Student: A histidine sits among acidic and hydrophobic residues on a helical face of our target, a DUF2249 domain-containing protein. How should an antibody Fv fit around it?

The target: MSNEGKIVELDLRQMPPFERHDKIFEIWESLKPGEAIRIINDHNPKPLHYQFDVEQKGKYEWIDEQSGPKDWIAKIKRI

The starting Fv: VH: QVQLVQSGAEVKKPGASVKVSCKASGYIFAVFFYHWVRQAPGQGLEWMGYINSLLGLLKYNEKFKGKATMTSDTSASTAYMELSSLRSDDTAVYYCARRPASKRSMEYWGQGTTVTVSS VL: DIVMTQSPSTLSASVGDRVTITCKASQSIKKYLAWYQQKPGKAPKLLISDKGKLHSGVPSRFSGSGSGTEFTLTISSLQPDDFATYFCQQVKRYPYTFGQGTKLEIK

Predicted structure:
Amino acid sequence: MSNEGKIVELDLRQMPPFERHDKIFEIWESLKPGEAIRIINDHNPKPLHYQFDVEQKGKYEWIDEQSGPKDWIAKIKRI
Amino acid sequence: QVQLVQSGAEVKKPGASVKVSCKASGYIFAVFFYHWVRQAPGQGLEWMGYINSLLGLLKYNEKFKGKATMTSDTSASTAYMELSSLRSDDTAVYYCARRPASKRSMEYWGQGTTVTVSS
Amino acid sequence: DIVMTQSPSTLSASVGDRVTITCKASQSIKKYLAWYQQKPGKAPKLLISDKGKLHSGVPSRFSGSGSGTEFTLTISSLQPDDFATYFCQQVKRYPYTFGQGTKLEIK
């Protein structure tokens, strides 16, 4: 059976804003194709989604698992 | 090709202010992190902080809080750093540098802006 | 703040020599170290990115190694264009501190 990739969960709500993106991309670069990062955020991660669209075009899949109003959860899969 | 073009050299008196600009060529200014680095005469490099316009983020090295103010103008594709209450020990070359969110090293550097503070 | 210490401060070498420059961090920075070259009157130029990767357009005679607290920059066969000052920078946590620099001079 093929292994669906592991999912690394990161709760951003407890991190200073200036550290969040460095940590997200640290995890992202450790992922193999098929693996994912799941972020839990206290606001809409639309800016992050745009950064992926600019820098990682064709290398990711974005799945909104929860879209507020309190918590935003997105899974970003490495392709 | 990415270029960072900084404003020209400045000579200022103690107590004055100076605003250094860093104009980025390219399509997507706001996505990138713009860092400021200073180099006093004959000395090494000091990291001052960064700005990211898309995220509305600022991070200062504590050493330069109150001295430096970083802003940007996305419509002009320009990052700014203002130095206030200049003293002679603020004499240095000030560089802007750019990195994408996915990397931490400074891939592209401006040519530097020399600020000289003398009476 | 993470203190970065380079050695040597000055290095004299001849064209064709193999040279190494060492950078030591006051605490572990994993692999989050970058190397820059700076010539007089010029901006620094990235050589080795924070994942040990050679930056685009940098000659293959440059290489970086190390992790944790000790890192080296190696130039396998020194060329005339390589006489410059070299800086390491940790990019593990803010403030992103630089080493004091290593001046590479022609012998």

Tutor: Every structure and effect on binding here is computed, not measured. Antibody residues are marked VH or VL, numbered sequentially along each chain; unmarked residues belong to the target. That histidine is H21, initially touching VH F33 and VH L55.

Student: VH V31 touches Y50, Q51 and V54, while VH A101 meets F25, Q51 and E55. Do VH V31I and VH A101D hurt binding?

Tutor: Yes, they hurt predicted binding. The isoleucine loses packing against Q51. The aspartate hydrogen-bonds to H21 and Q51 but approaches E55, which loses its bonds to VH S102. Charge repulsion plausibly contributes. The starting design remains the current lead.

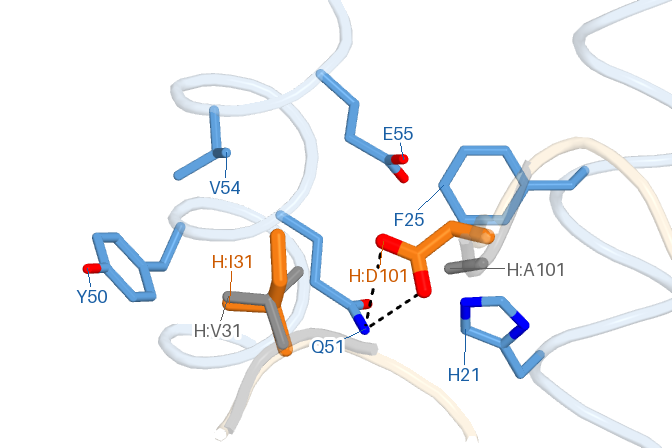
VH A101D and VH V31I near H21, F25, Q51 and E55, with old side chains gray, new ones orange and target residues blue. Each close-up shows one of several predicted models, with close polar atoms joined by dashes; only those that persist from model to model count as bonds in the text.

Student: VH P100 grazes E55, and VL K30 forms a salt bridge with E26. Do VH P100R and VL K30G leave the target bound more firmly?

Tutor: Yes, more firmly in the prediction, so both carry forward. The glycine gives up its bridge, but the arginine rests against E55 and VH K103 pairs with E29. Those gains may outweigh the loss.

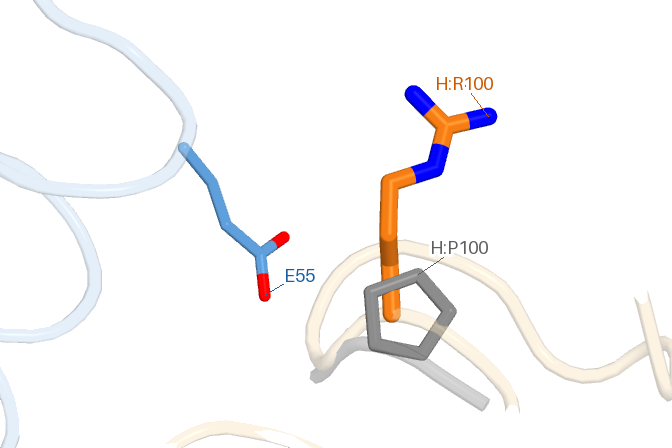
VH P100R beside E55.

Student: VH L54 contacts P47, Y50 and Q51, and VH L55 contacts H21 and Q51. Can VH L54N and VH L55F, with VH E107D and VL K92R at positions lacking steady contact, out-bind the current lead?

Tutor: Yes, that design is predicted to, and becomes the current lead. The asparagine hydrogen-bonds to Q51 and the P47 backbone, while the phenylalanine spans H21, P47, L48 and Q51. An amide satisfying polar groups beside a ring filling space probably suits this patch. The aspartate stays out of contact, the arginine brushes E26, and VH R99 bridges to D22.

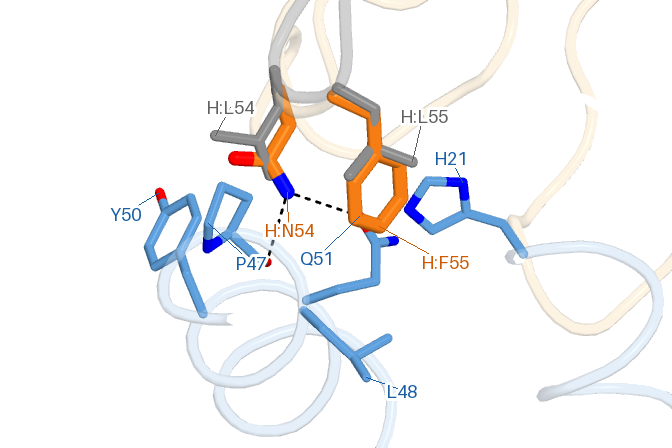
VH L55F and VH L54N among H21, P47, L48, Y50 and Q51.

Student: VH K103 pairs with E29. After VH K103R and the reversions VH N54L, VH F55L and VH R100P, how well does the antibody bind?

Tutor: Probably less well, by the prediction. The E29 bridge survives, but the asparagine's hydrogen bonds vanish and packing shrinks around L48 and E55. The reversions are the likelier cause.

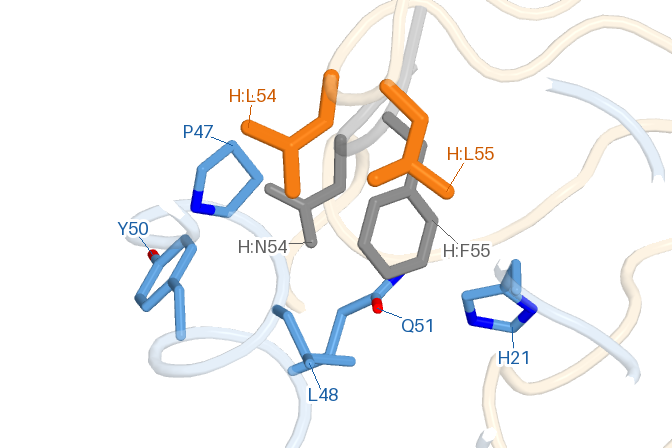
VH F55L and VH N54L near H21, P47, L48 and Q51.

Student: VH S102 touches F25 and hydrogen-bonds to E55, while VH R104 bridges to E26. What is the impact of VH S102G and VH R104Q?

Tutor: Computed binding strength decreases. Both new residues hydrogen-bond to D22 instead, which apparently cannot replace the hold on F25, E26 and E55.

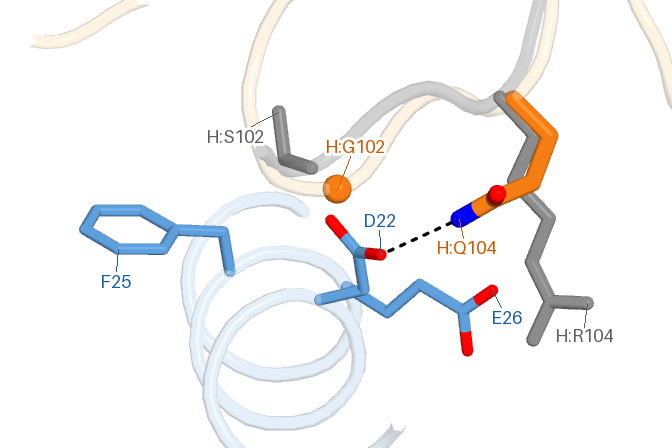
VH S102G and VH R104Q near D22, F25 and E26, with the old binder overlaid on the new pose.

Student: VH I28 rests on V54, VH N54 bonds to P47 and Q51, VL R92 skims E26, and VL Y96 skims D22. With VH I28L, VH N54P, VL R92Q and VL Y96W, would binding get stronger?

Tutor: No, it is predicted to weaken sharply. The leucine only grazes Y50, the other new residues make no lasting contact, and VH K103 loses E29. Proline cannot donate hydrogen bonds and may distort the loop, though its share is uncertain.

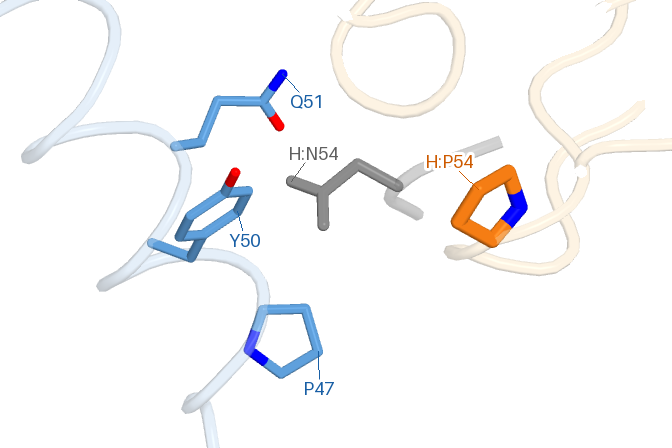
VH N54P beside P47, Y50 and Q51.

Student: VH L57 touches P17 and H21, VH R100 touches E55, VH R104 pairs with E26, and VL Y94 meets F18 and D22. Do VH L57Y, VH R100F, VH R104K and VL Y94N hurt binding?

Tutor: Yes, modelled binding suffers greatly. The tyrosine hydrogen-bonds to H21 and the P17 backbone, and the phenylalanine still touches E55. However, the lysine switches to D22, VH R99 loses its bridge there, and the asparagine falls out of contact. Disruption around F18, D22 and E26 probably outweighs the new bonds.

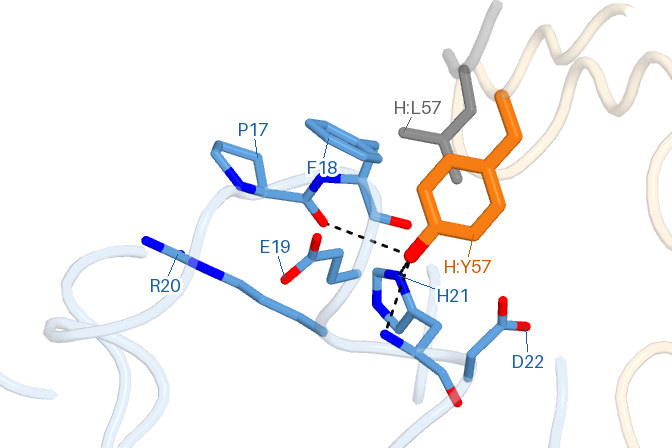
VH L57Y near P17, F18, H21 and D22.

Student: VH A101 and VH S102 both lie against F25 and hydrogen-bond to E55. Can a design with VH A101H and VH S102M out-bind the current lead?

Tutor: No, it falls far short in the prediction. The histidine adds packing against H21 and the methionine reaches F52 and Q56, but neither hydrogen-bonds to E55. Their bulk may push the loop's backbone out of position.

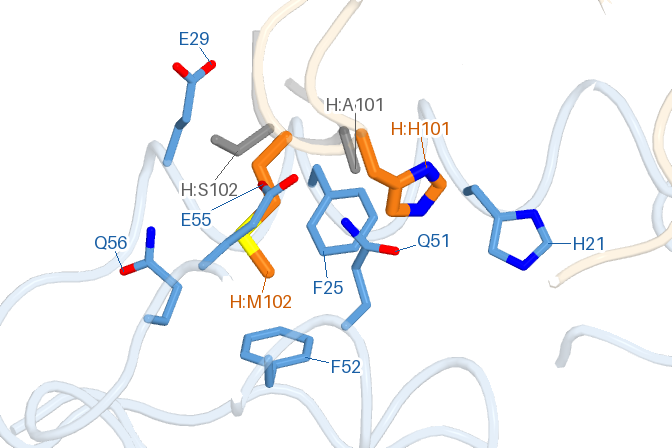
VH S102M and VH A101H among H21, F25, F52, E55 and Q56.

Student: VH I28 touches V54, and VH F55 covers H21, P47, L48 and Q51. How good is binding after VH I28V and VH F55Y?

Tutor: It is expected to be poorer. The valine keeps V54, and the tyrosine keeps the ring's contacts while hydrogen-bonding to H21 and Q51. Yet VH N54 loses its own bond to Q51, so the hydroxyl may compete with its neighbor.

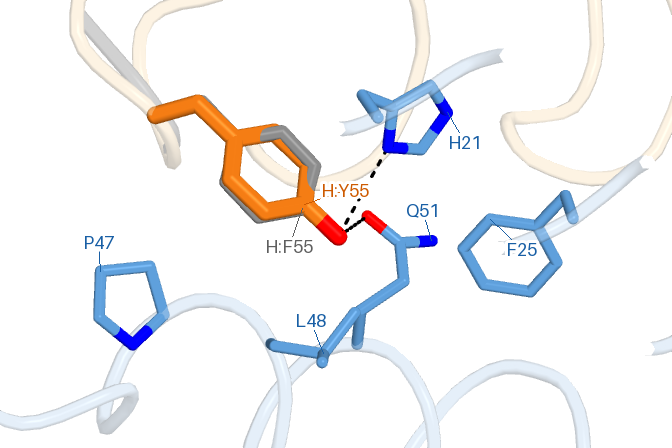
VH F55Y among H21, F25, P47, L48 and Q51.

Student: At those same positions, what is the impact of VH I28L and VH F55V?

Tutor: Predicted binding strength decreases. The leucine touches Y50 as well as V54, but the valine misses L48 and Q51, and VH N54 again loses its Q51 bond. Valine is probably too small here.

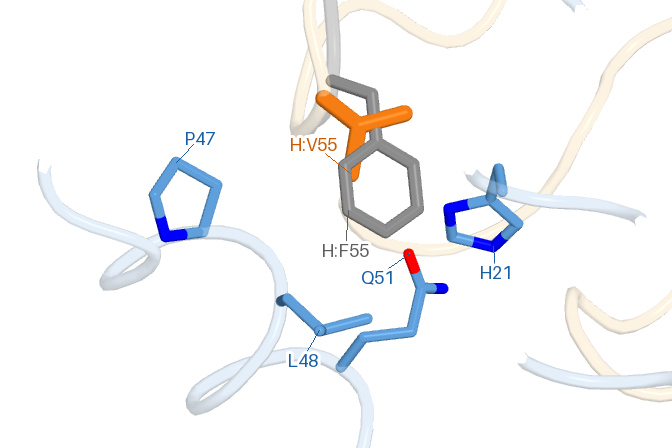
VH F55V near H21, P47, L48 and Q51.

Student: VH I28 meets V54, VH N54 meets P47 and Q51, VH K59 lies on F18, and VH R104 pairs with E26. Would VH I28W, VH N54V, VH K59Y and VH R104S strengthen binding?

Tutor: No, computed binding weakens greatly. The antibody cannot be placed reliably on the target, so contacts cannot explain the result.

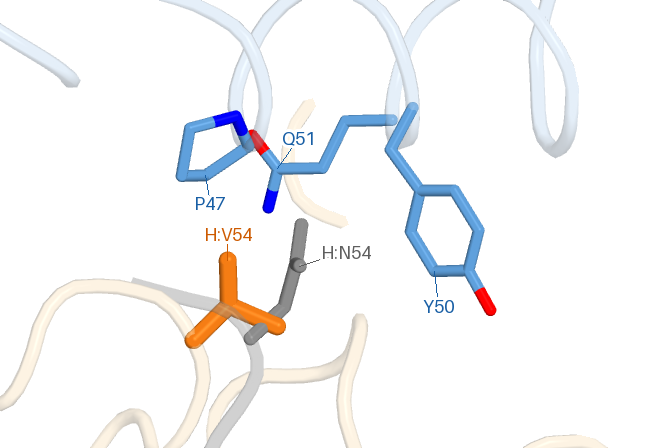
VH N54V with P47, Y50 and Q51.

Student: VH S102 contacts F25 and E55, and VH K103 bridges to E29. I'm curious whether VH S102I and VH K103N hold the target more firmly.

Tutor: No, about as firmly in the model, so the current lead stays. The isoleucine keeps the backbone bond to E55 and touches F25, W28, E29 and Q56. The asparagine loses E29, but VL K31 takes over that pairing. Gains and losses seem to cancel.

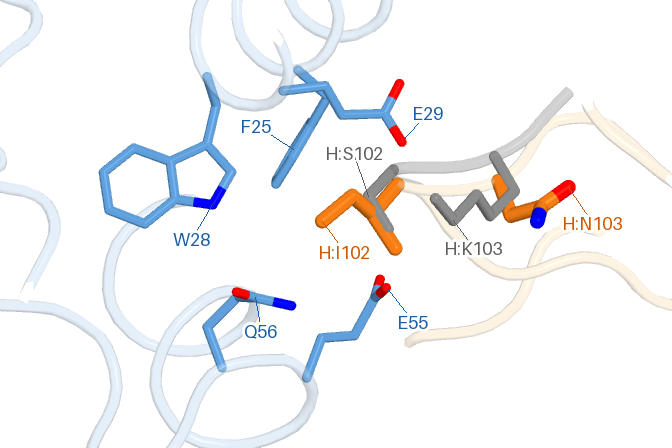
VH S102I and VH K103N near F25, W28, E29, E55 and Q56.

Student: VH N54 hydrogen-bonds to P47 and Q51, while VL Y32 just reaches E26. Can VH N54L with VL Y32F out-bind the current lead?

Tutor: No, it is predicted to fall short. The leucine lies against P47, Y50 and Q51, and the phenylalanine against E26. Packing probably cannot replace the amide's hydrogen bonds, although neither mutation appears alone.

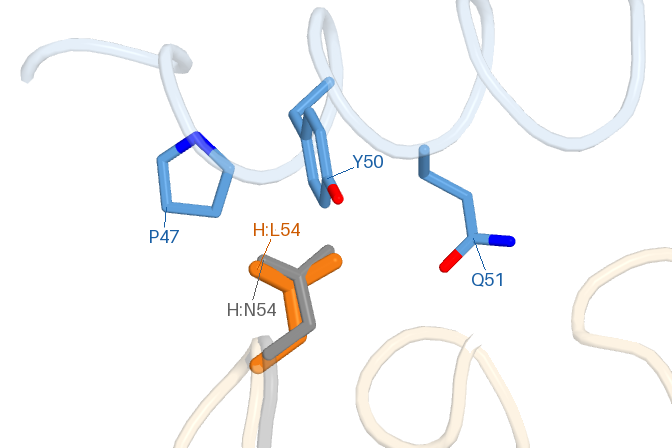
VH N54L beside P47, Y50 and Q51.

Student: Neither VH A30 nor VH F33 touches the target consistently in the current lead. How well does it bind after VH A30I and VH F33Y?

Tutor: Probably better, by the prediction, and this becomes the current lead. The isoleucine brushes Y50, the tyrosine brushes H21 and D22, and VL Y94 gains packing against D22. The fit may be snugger, but such light contacts explain little.

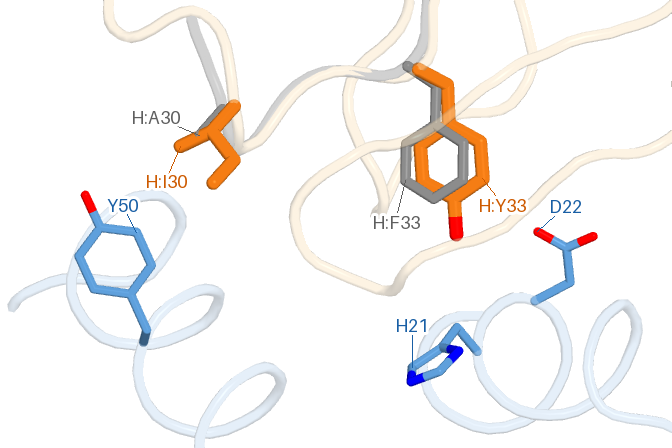
VH F33Y and VH A30I near H21, D22 and Y50.

Student: With VH Y33 grazing H21 and D22, and VL Y32 grazing E26, would VH Y33L and VL Y32F make binding stronger?

Tutor: No, it is expected to weaken instead. The leucine settles against H21 and the phenylalanine against E26, but VH S102 loses its backbone bond to E55 and VL Y94 its packing against D22. Those indirect losses may matter more than the contacts gained.

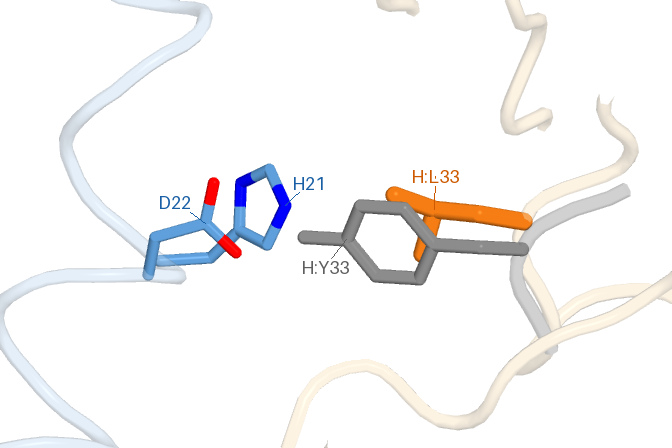
VH Y33L beside H21 and D22.

Student: Which design is best overall?

Tutor: The one carrying VH A30I, VH F33Y, VH L54N, VH L55F, VH P100R, VH E107D, VL K30G and VL K92R. Its predicted binding is far better than the starting design's, and its interface is modelled confidently.

Its sequence: VH: QVQLVQSGAEVKKPGASVKVSCKASGYIFIVFYYHWVRQAPGQGLEWMGYINSNFGLLKYNEKFKGKATMTSDTSASTAYMELSSLRSDDTAVYYCARRRASKRSMDYWGQGTTVTVSS VL: DIVMTQSPSTLSASVGDRVTITCKASQSIGKYLAWYQQKPGKAPKLLISDKGKLHSGVPSRFSGSGSGTEFTLTISSLQPDDFATYFCQQVRRYPYTFGQGTKLEIK

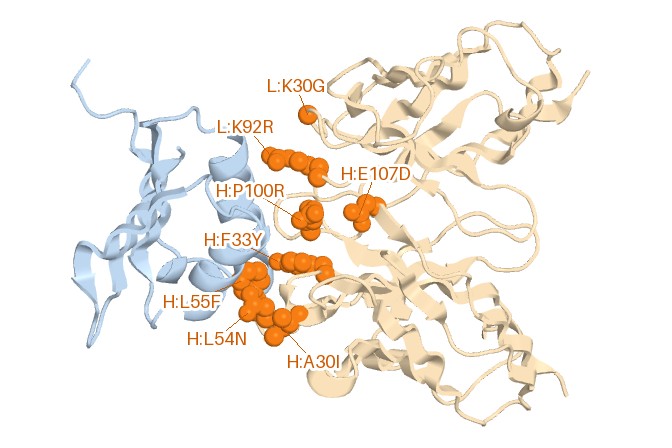
The final complex, with the target pale blue, the binder pale orange and side chains that differ from the start as orange spheres.

Student: So what does this target want from a binder?

Tutor: The mutations come in groups, so individual preferences are inferences. The predictions favor an amide at VH 54, bonding to P47 and Q51, beside a plain aromatic ring at VH 55 covering H21 and L48. Around them, VH I28 and VH V31 supply hydrophobic contact with V54, VH L57 meets P17, and VH K59 and VL Y94 cover F18. VH I30 and VH Y33 are favored as a pair.

They also favor positive partners for the acidic residues: VH R99 for D22, VH R104 and VL R92 for E26, and VH K103 or a substitute for E29. A small residue at VH 101 and backbone bonds to E55 from VH 101 and VH 102 appear valuable.

They disfavor an acid near E55, bulk at VH 101 and VH 102 together, shrinking or hydroxylating VH F55, and new contacts that cost the established hydrogen bonds to Q51 and E55.